# Side-chain substitutions in a nanobody modelled against a Tox-REase-5 protein

An isoleucine lies in a strand of the target, a Tox-REase-5 domain-containing protein from the *Rhodococcus erythropolis* group, where the starting nanobody's third binding loop (CDR3) packs against it. All structures and effects described here come from computation, and none has been checked by experiment.

Target sequence: DITLLASERGQSQSVATGSFLSRRRQEIASMFDQNGNLTPNAAFQQLVTGVDPAFTYYLPAPFRPTGRISIDNWIRELNILQEVKGNYDMLFRPHVPDFMRDNIVDGMLEQAERQVRAIALAGSDAHLQWVFLQEQAAQIMEDAFDEVIGLENINIIVFGGE

Starting nanobody: QVQLVETGGGLVQAGGSLRLSCAASGNILNIVLSGWFRQAPGKQRELVAAITDGGSTKYADSVKGRFTISRDNTKGSVYLQMNSLKPEDTAVYYCAALQRARPNLFKQYWGRGTQVTVSS

A model of the two together, with the target as the first chain:
Amino acid sequence: DITLLASERGQSQSVATGSFLSRRRQEIASMFDQNGNLTPNAAFQQLVTGVDPAFTYYLPAPFRPTGRISIDNWIRELNILQEVKGNYDMLFRPHVPDFMRDNIVDGMLEQAERQVRAIALAGSDAHLQWVFLQEQAAQIMEDAFDEVIGLENINIIVFGGE
Amino acid sequence: QVQLVETGGGLVQAGGSLRLSCAASGNILNIVLSGWFRQAPGKQRELVAAITDGGSTKYADSVKGRFTISRDNTKGSVYLQMNSLKPEDTAVYYCAALQRARPNLFKQYWGRGTQVTVSS
């Protein structure tokens, strides 16, 4: 069912148009390493979204100092918003202290909460996906999202290119 | 685990037709969504058409009435019939599939793409 991929409530669409989403060019320098090549995370984002990683979508977020939060991609026809997560070895590498892993998980939970909140404030039926390069990171965060009210409906996607 | 291979691309004159095929191999169980995306040079990749395992479809506004997506559930093959082609349809077309591994965890697969070029 297309509703599963776009929204669990996708039968009647509220406005999830470009009027609350703006696409803007970000600072390019953060995307390149010292040799002028795209960083691995920027390259993965480009692979997943098909868009120049210097661009992002912004949602209004009056609860933020900047007034905005970012989303990496929008599949308009399905009303899907995507967050892309590349290399997060620290979530599952052996011998990483628990507090470091917990800090990363907490940061992602906070990011997801901000995104869900901004979508809700916009009155949007958009469905939020988090797309991971690494299956272990995806599994950790799927479990974490299941434990938090309001985040349990975020679909976790693992890029299957092995 | 799943490999997707597109065929059927090529060069065609404006007003013509092409039929793209996407063959899926490997563990094709639980593919819940399949679709076609396209990307022209310098442009954002966009959804062209999507189809669920239950047969529900969605199309980009720019292709409605001209393109038809279909699926063979027994083979896992997905097709895109493209009629009344325009030069604007020139792009690399990618097949994609979404496989459910857990209730809220999915695996996404992409083909390597096939070039469609529409000359005026």

Numbering is sequential along each chain and follows no antibody scheme. That isoleucine is target Ile157, and its neighbours Ile156 and Val158 form backbone hydrogen bonds with CDR3. Nearby, a target helix presents Glu135, Gln139 and Glu142, while the nanobody framework meets a separate patch around target Gly50 and Leu78. Every substitution is in the nanobody, and each variant is compared with its parent, the best design up to that point.

## 1. Leu105Arg

Leu105, in CDR3, packs between the target's helix (Ala138, Gln139, Glu142) and strand (Ile156, Val158). Predicted affinity following Leu105Arg turns out much higher, and this variant becomes the parent.

Arginine forms salt bridges with target Glu135 and Glu142, hydrogen-bonds to Gln139, and still packs on Glu142 and Ile156. Its long stem and charged tip probably suit a site that is partly nonpolar and partly acidic. The gain comes despite lost salt bridges from binder Arg102 to target Asp143 and from binder Lys107 to target Glu135.

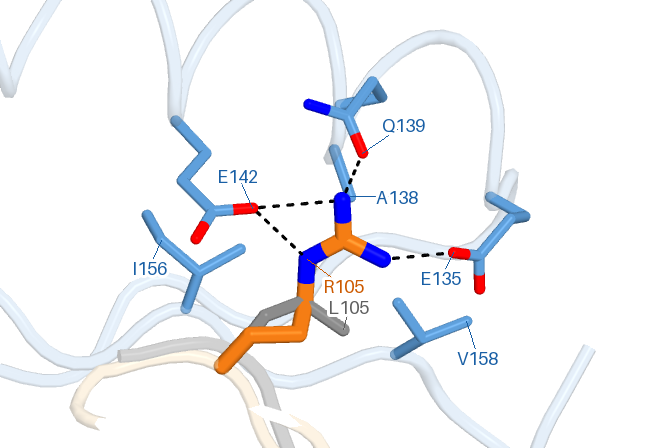
Leu105Arg near target Glu135, Gln139 and Glu142, with the old side chain gray, the new one orange and target residues blue. Only one of the repeated predictions is pictured each time, with dashes for its possible hydrogen bonds; some don't hold up in repeat predictions, and the text doesn't count them.

## 2. Val32Asp/Leu98Ile

Val32, in CDR1, grazes target Ile2, while Leu98, in CDR3, packs on target Ile2 and Ile157. For the Val32Asp/Leu98Ile variant, the computed strength of binding shrinks sharply, and the parent is kept.

No reliable complex emerges. A charge beside a nonpolar residue or altered branching against the strand could each be responsible, but their effects cannot be separated.

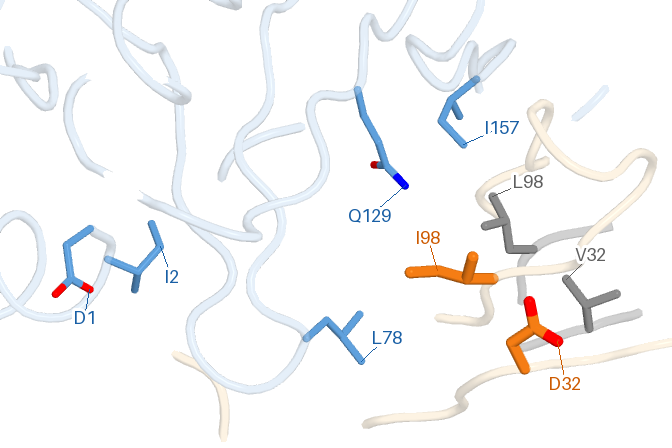
Val32Asp/Leu98Ile with target Ile2, Leu78 and Ile157.

## 3. Phe106Leu

Phe106, in CDR3, packs on target Ile2, Asn155 and Ile157, and its backbone pairs with Ile156 and Val158. When Phe106Leu is examined, modelled binding is greatly diminished, so phenylalanine stays.

Leucine retains the backbone bonds and the Ile157 contact but loses the other packing. Binder Arg45 also loses its hydrogen bond to the target Val48 backbone. The broad aromatic ring seems to cover this surface in a way that a smaller hydrophobic group cannot.

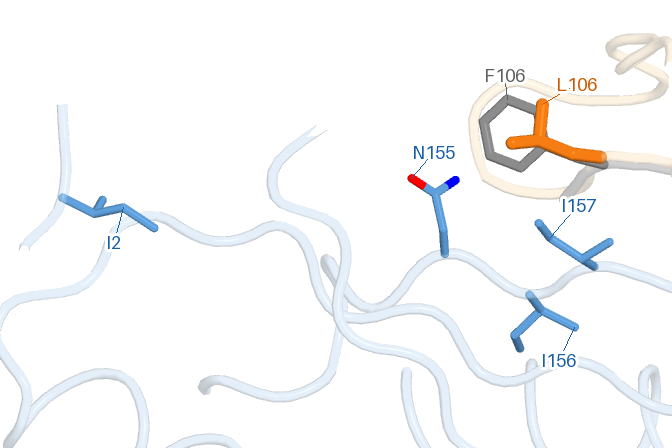
Phe106Leu with target Ile2, Asn155, Ile156 and Ile157.

## 4. Tyr59Pro

Tyr59, in CDR2, only brushes target Glu77. If we introduce Tyr59Pro, what we see is roughly steady predicted binding, and the parent stands.

Proline makes no lasting target contact, although binder Ala60 now packs on Glu77. The tyrosine apparently contributes little to the interface.

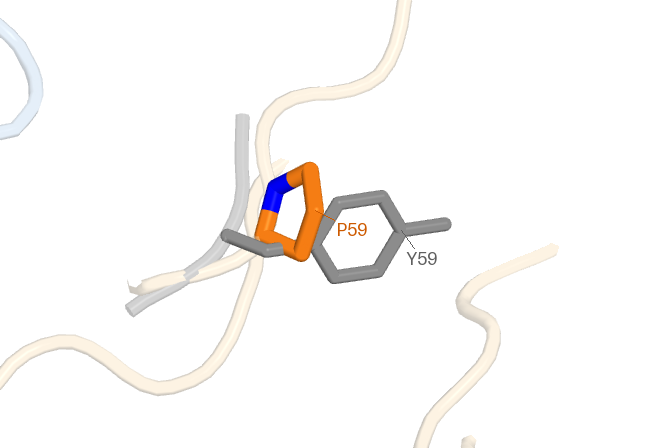
Tyr59Pro, with no target residue close enough to draw.

## 5. Arg105Ser

Arg105 bridges target Glu135 and Glu142, bonds to Gln139 and packs on Ile156. Arg105Ser is best regarded as a large downgrade to expected binding, and arginine is retained.

The variant cannot be placed on the target with confidence. Serine offers neither arginine's charge nor the bulk it shares with leucine, so it presumably leaves the space between helix and strand unfilled.

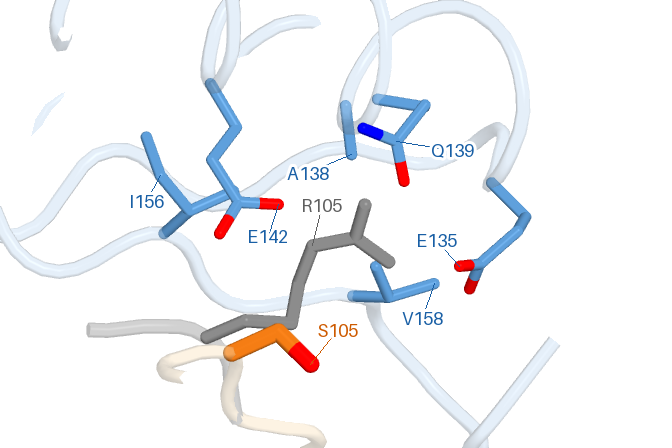
Arg105Ser laid onto the parent's pose, with target Glu135, Gln139, Glu142 and Ile156.

## 6. Asn104Arg/Lys107Tyr

In CDR3, Asn104 hydrogen-bonds to the target backbone at Glu152 and Ile156, while Lys107 lightly touches target Glu135 and Val158. Computed affinity following Asn104Arg/Lys107Tyr turns out higher, and both substitutions pass into the new parent.

Arg104 keeps those hydrogen bonds, adds a salt bridge to target Asp146, and packs on Glu152 and Asn153. Tyr107 hydrogen-bonds to target Glu135 and packs on it and on Val158. Binder Trp110 also gains a backbone bond with target Gly161. Arginine plausibly helps by reaching another acid, and tyrosine by combining a packing surface with a hydrogen-bond donor, but neither can be credited alone.

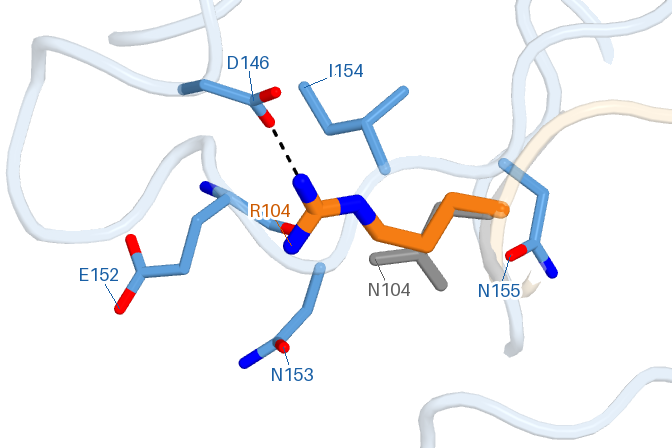
Asn104Arg with target Asp146, Glu152 and Asn153.

## 7. Ser56Thr

Ser56, in CDR2, has no stable contact with the target. For the Ser56Thr variant, the modelled strength of binding persists, and the parent is unchanged.

Threonine makes no stable contact either, so its extra methyl group probably has nothing to pack against.

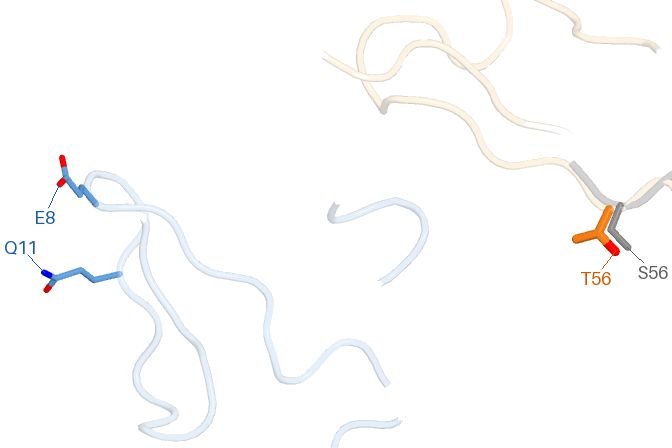
Ser56Thr with target Glu8 and Gln11.

## 8. Phe106Asn

In the present parent, Phe106 lies on target Asn155 and Ile157 while its backbone pairs with the strand. With Phe106Asn, predicted binding is severely diminished, and the substitution is discarded.

No dependable binding arrangement is found. A small polar amide is likely a poor cover for target Ile157, consistent with the need for a broad nonpolar face that leucine suggested.

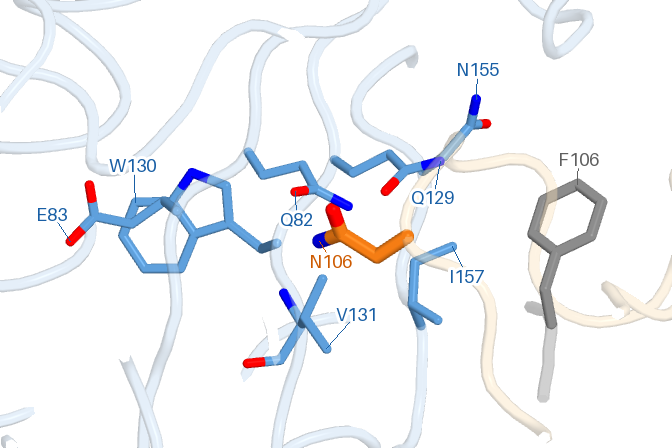
Phe106Asn laid onto the parent's pose, with target Val131, Asn155 and Ile157.

## 9. Phe106Thr/Tyr107Asp

Phe106 packs on target Asn155 and Ile157, and Tyr107 engages target Glu135 and Val158. If we introduce Phe106Thr/Tyr107Asp, the model gives far looser binding, so both aromatic residues remain.

The position of the nanobody becomes uncertain. Threonine removes the ring at 106, and aspartate would put a negative charge near target Glu135. Both may hurt, though the earlier losses at 106 suggest that threonine alone could suffice.

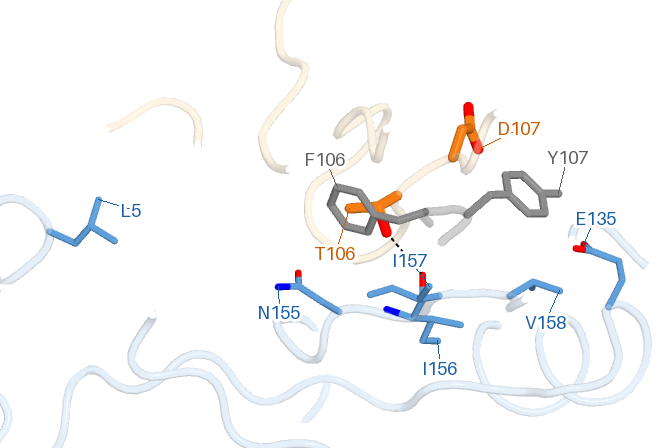
Phe106Thr/Tyr107Asp with target Glu135, Asn155, Ile157 and Val158.

## 10. Tyr59Arg

Tyr59 remains in marginal contact with target Glu77. Tyr59Arg can be considered about neutral for predicted binding, and it is not adopted.

Arginine also merely skims Glu77 and forms no salt bridge. An opposite charge seems to offer little unless the side chain is positioned to pair with it.

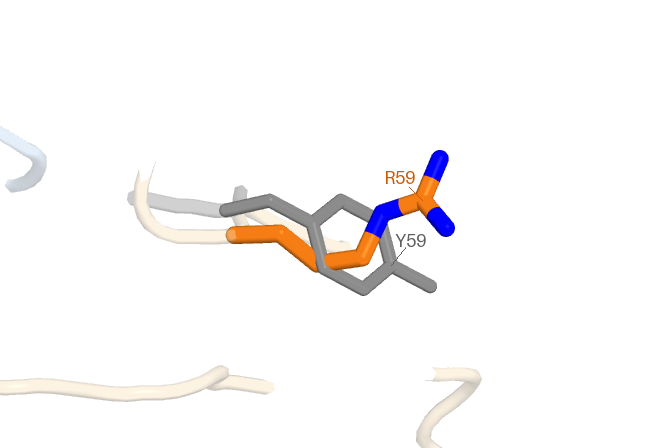
Tyr59Arg, with no target residue near enough to show.

## 11. Ser56Tyr/Phe106Pro

Ser56 makes no regular target contact, whereas Phe106 both packs on the target strand and pairs with its backbone. Expected affinity following Ser56Tyr/Phe106Pro turns out much lower, and the parent is kept.

The model settles on no trustworthy complex. Proline is the likelier cause, since it lacks both the aromatic ring and the backbone NH used in strand pairing, but an effect of Tyr56 cannot be excluded.

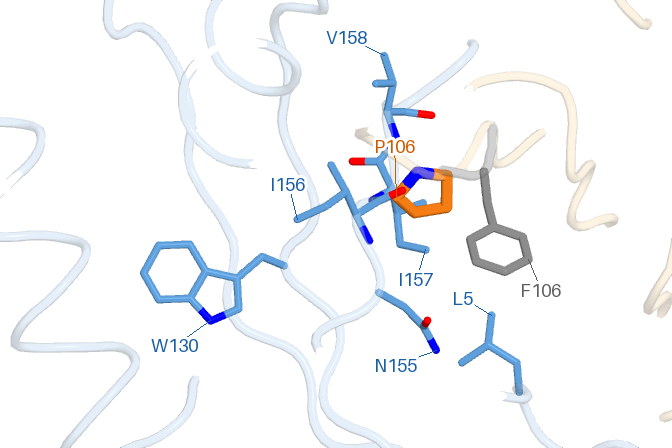
Phe106Pro laid onto the parent's pose, with target Asn155, Ile156, Ile157 and Val158.

## 12. Tyr59Trp

Tyr59 sits at the rim of the interface, just reaching target Glu77. For the Tyr59Trp variant, the computed strength of binding holds about level, and tyrosine stays.

The larger ring touches Glu77 just as lightly. Similar results with proline, arginine and tryptophan suggest that this side chain has little role in recognition.

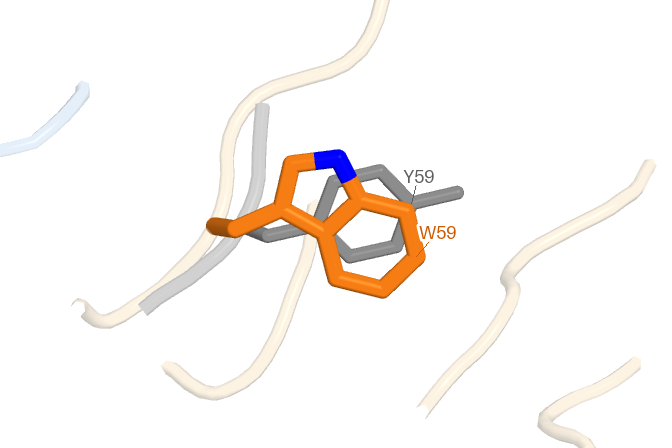
Tyr59Trp, with no target residue within drawing range.

## 13. Arg104His/Gln108Lys

Arg104 forms a salt bridge with target Asp146 and contacts Glu152, Asn153 and Ile156, while Gln108, also in CDR3, pairs through its backbone with target Val158 and Gly160. Under Arg104His/Gln108Lys, modelled binding is strongly diminished, and neither substitution is kept.

His104 hydrogen-bonds to target Asn153 and Asn155 and retains the Ile156 backbone bond, but loses Asp146 and Glu152. Lys108 preserves the backbone pairing, and binder Ala50 no longer packs on target Leu78. The shorter, largely uncharged histidine offers a plausible explanation, although lysine may contribute.

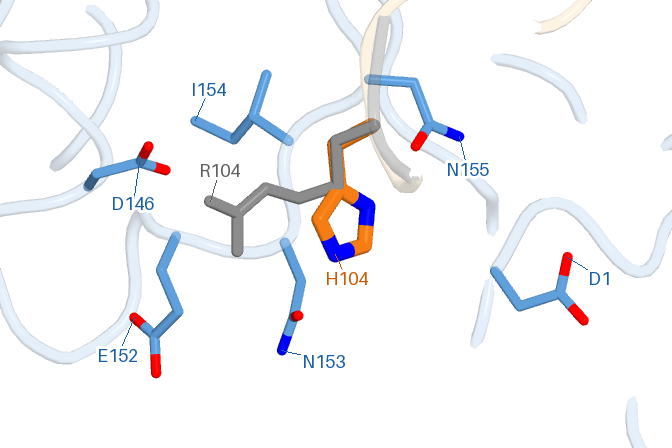
Arg104His with target Asp146, Glu152, Asn153 and Asn155.

## 14. Leu33Met/Gly54Lys

Leu33, in CDR1, grazes target Leu78, and Gly54, in CDR2, has no persistent target contact. If we introduce Leu33Met/Gly54Lys, predicted binding stays about steady, and the parent stands.

Methionine touches Leu78 only faintly and lysine finds no stable partner, so both positions appear peripheral.

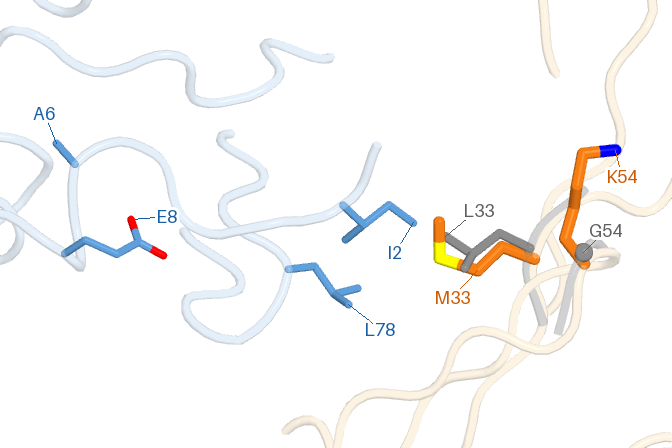
Leu33Met/Gly54Lys with target Ile2, Glu8 and Leu78.

## 15. Thr52Tyr

Thr52, in CDR2, makes no sustained contact with the target in the parent. Thr52Tyr amounts to a roughly neutral substitution for computed binding and is not carried forward.

Tyrosine just reaches target Leu78, while binder Trp110 loses its backbone bond to target Gly161. Neither difference seems large enough to matter, or the two may offset each other.

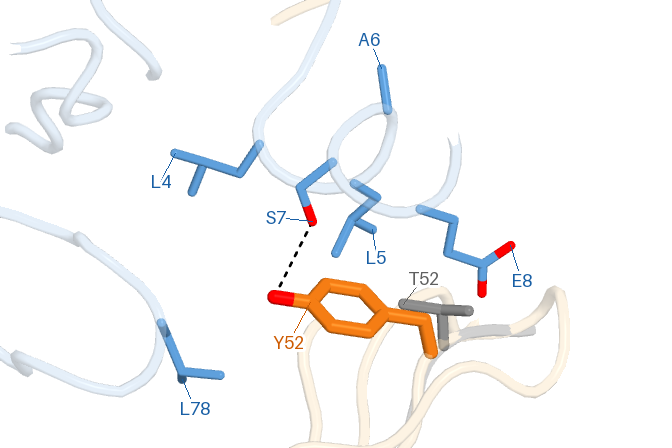
Thr52Tyr with target Leu4, Leu5 and Leu78.

## 16. Phe106Arg/Tyr109Ala

Phe106 covers target Asn155 and Ile157, and Tyr109, at the end of CDR3, packs on target Gly160. Predicted affinity following Phe106Arg/Tyr109Ala turns out far lower, and the parent is retained.

No credible complex is obtained. Although arginine suits the neighbouring position 105, here it would probably place a charge against nonpolar Ile157. Alanine would also remove most of the packing surface at 109, so the cause may be shared.

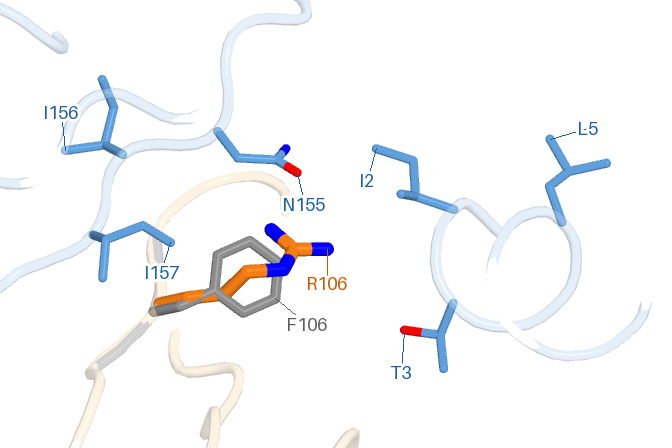
Phe106Arg with target Ile2, Asn155 and Ile157.

## What the predictions favor

The best design is variant 6, which carries Asn104Arg/Leu105Arg/Lys107Tyr. It is predicted to bind far better than the starting nanobody, and its interface is modelled with confidence.

Final nanobody: QVQLVETGGGLVQAGGSLRLSCAASGNILNIVLSGWFRQAPGKQRELVAAITDGGSTKYADSVKGRFTISRDNTKGSVYLQMNSLKPEDTAVYYCAALQRARPRRFYQYWGRGTQVTVSS

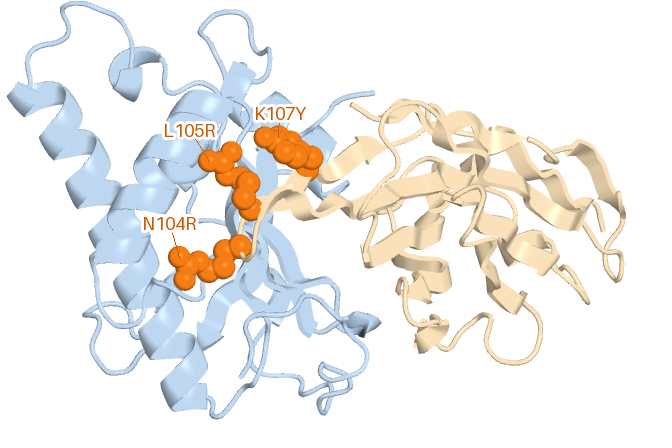
The final complex, with the target pale blue, the nanobody pale orange and the side chains that differ from the start as orange spheres.

The predictions favor a CDR3 whose backbone, at 104, 106, 108 and 110, pairs with the target from Ile156 to Gly161. Position 106 calls for phenylalanine over target Asn155 and Ile157, with binder Leu98 alongside. Position 105 is best served by arginine, which reaches target Glu135 and Glu142. Arginine at 104, facing target Asp146, and tyrosine at 107, against target Glu135 and Val158, are favored as a pair.

The framework supplies further contacts that no variant tests directly. Binder Arg45 bonds to the target backbone around Gly50, binder Leu47 packs on target Ile75, Glu77 and Leu78, and binder Asp61 pairs with target Arg76.

The models argue against shrinking the side chain at 105 or 106. With less certainty, because these substitutions came in pairs, they also disfavor proline or a charge at 106, an acid at 107, histidine at 104 and the Val32Asp/Leu98Ile combination. Positions 33, 52, 54, 56 and 59 tolerate some substitutions but show no predicted gain.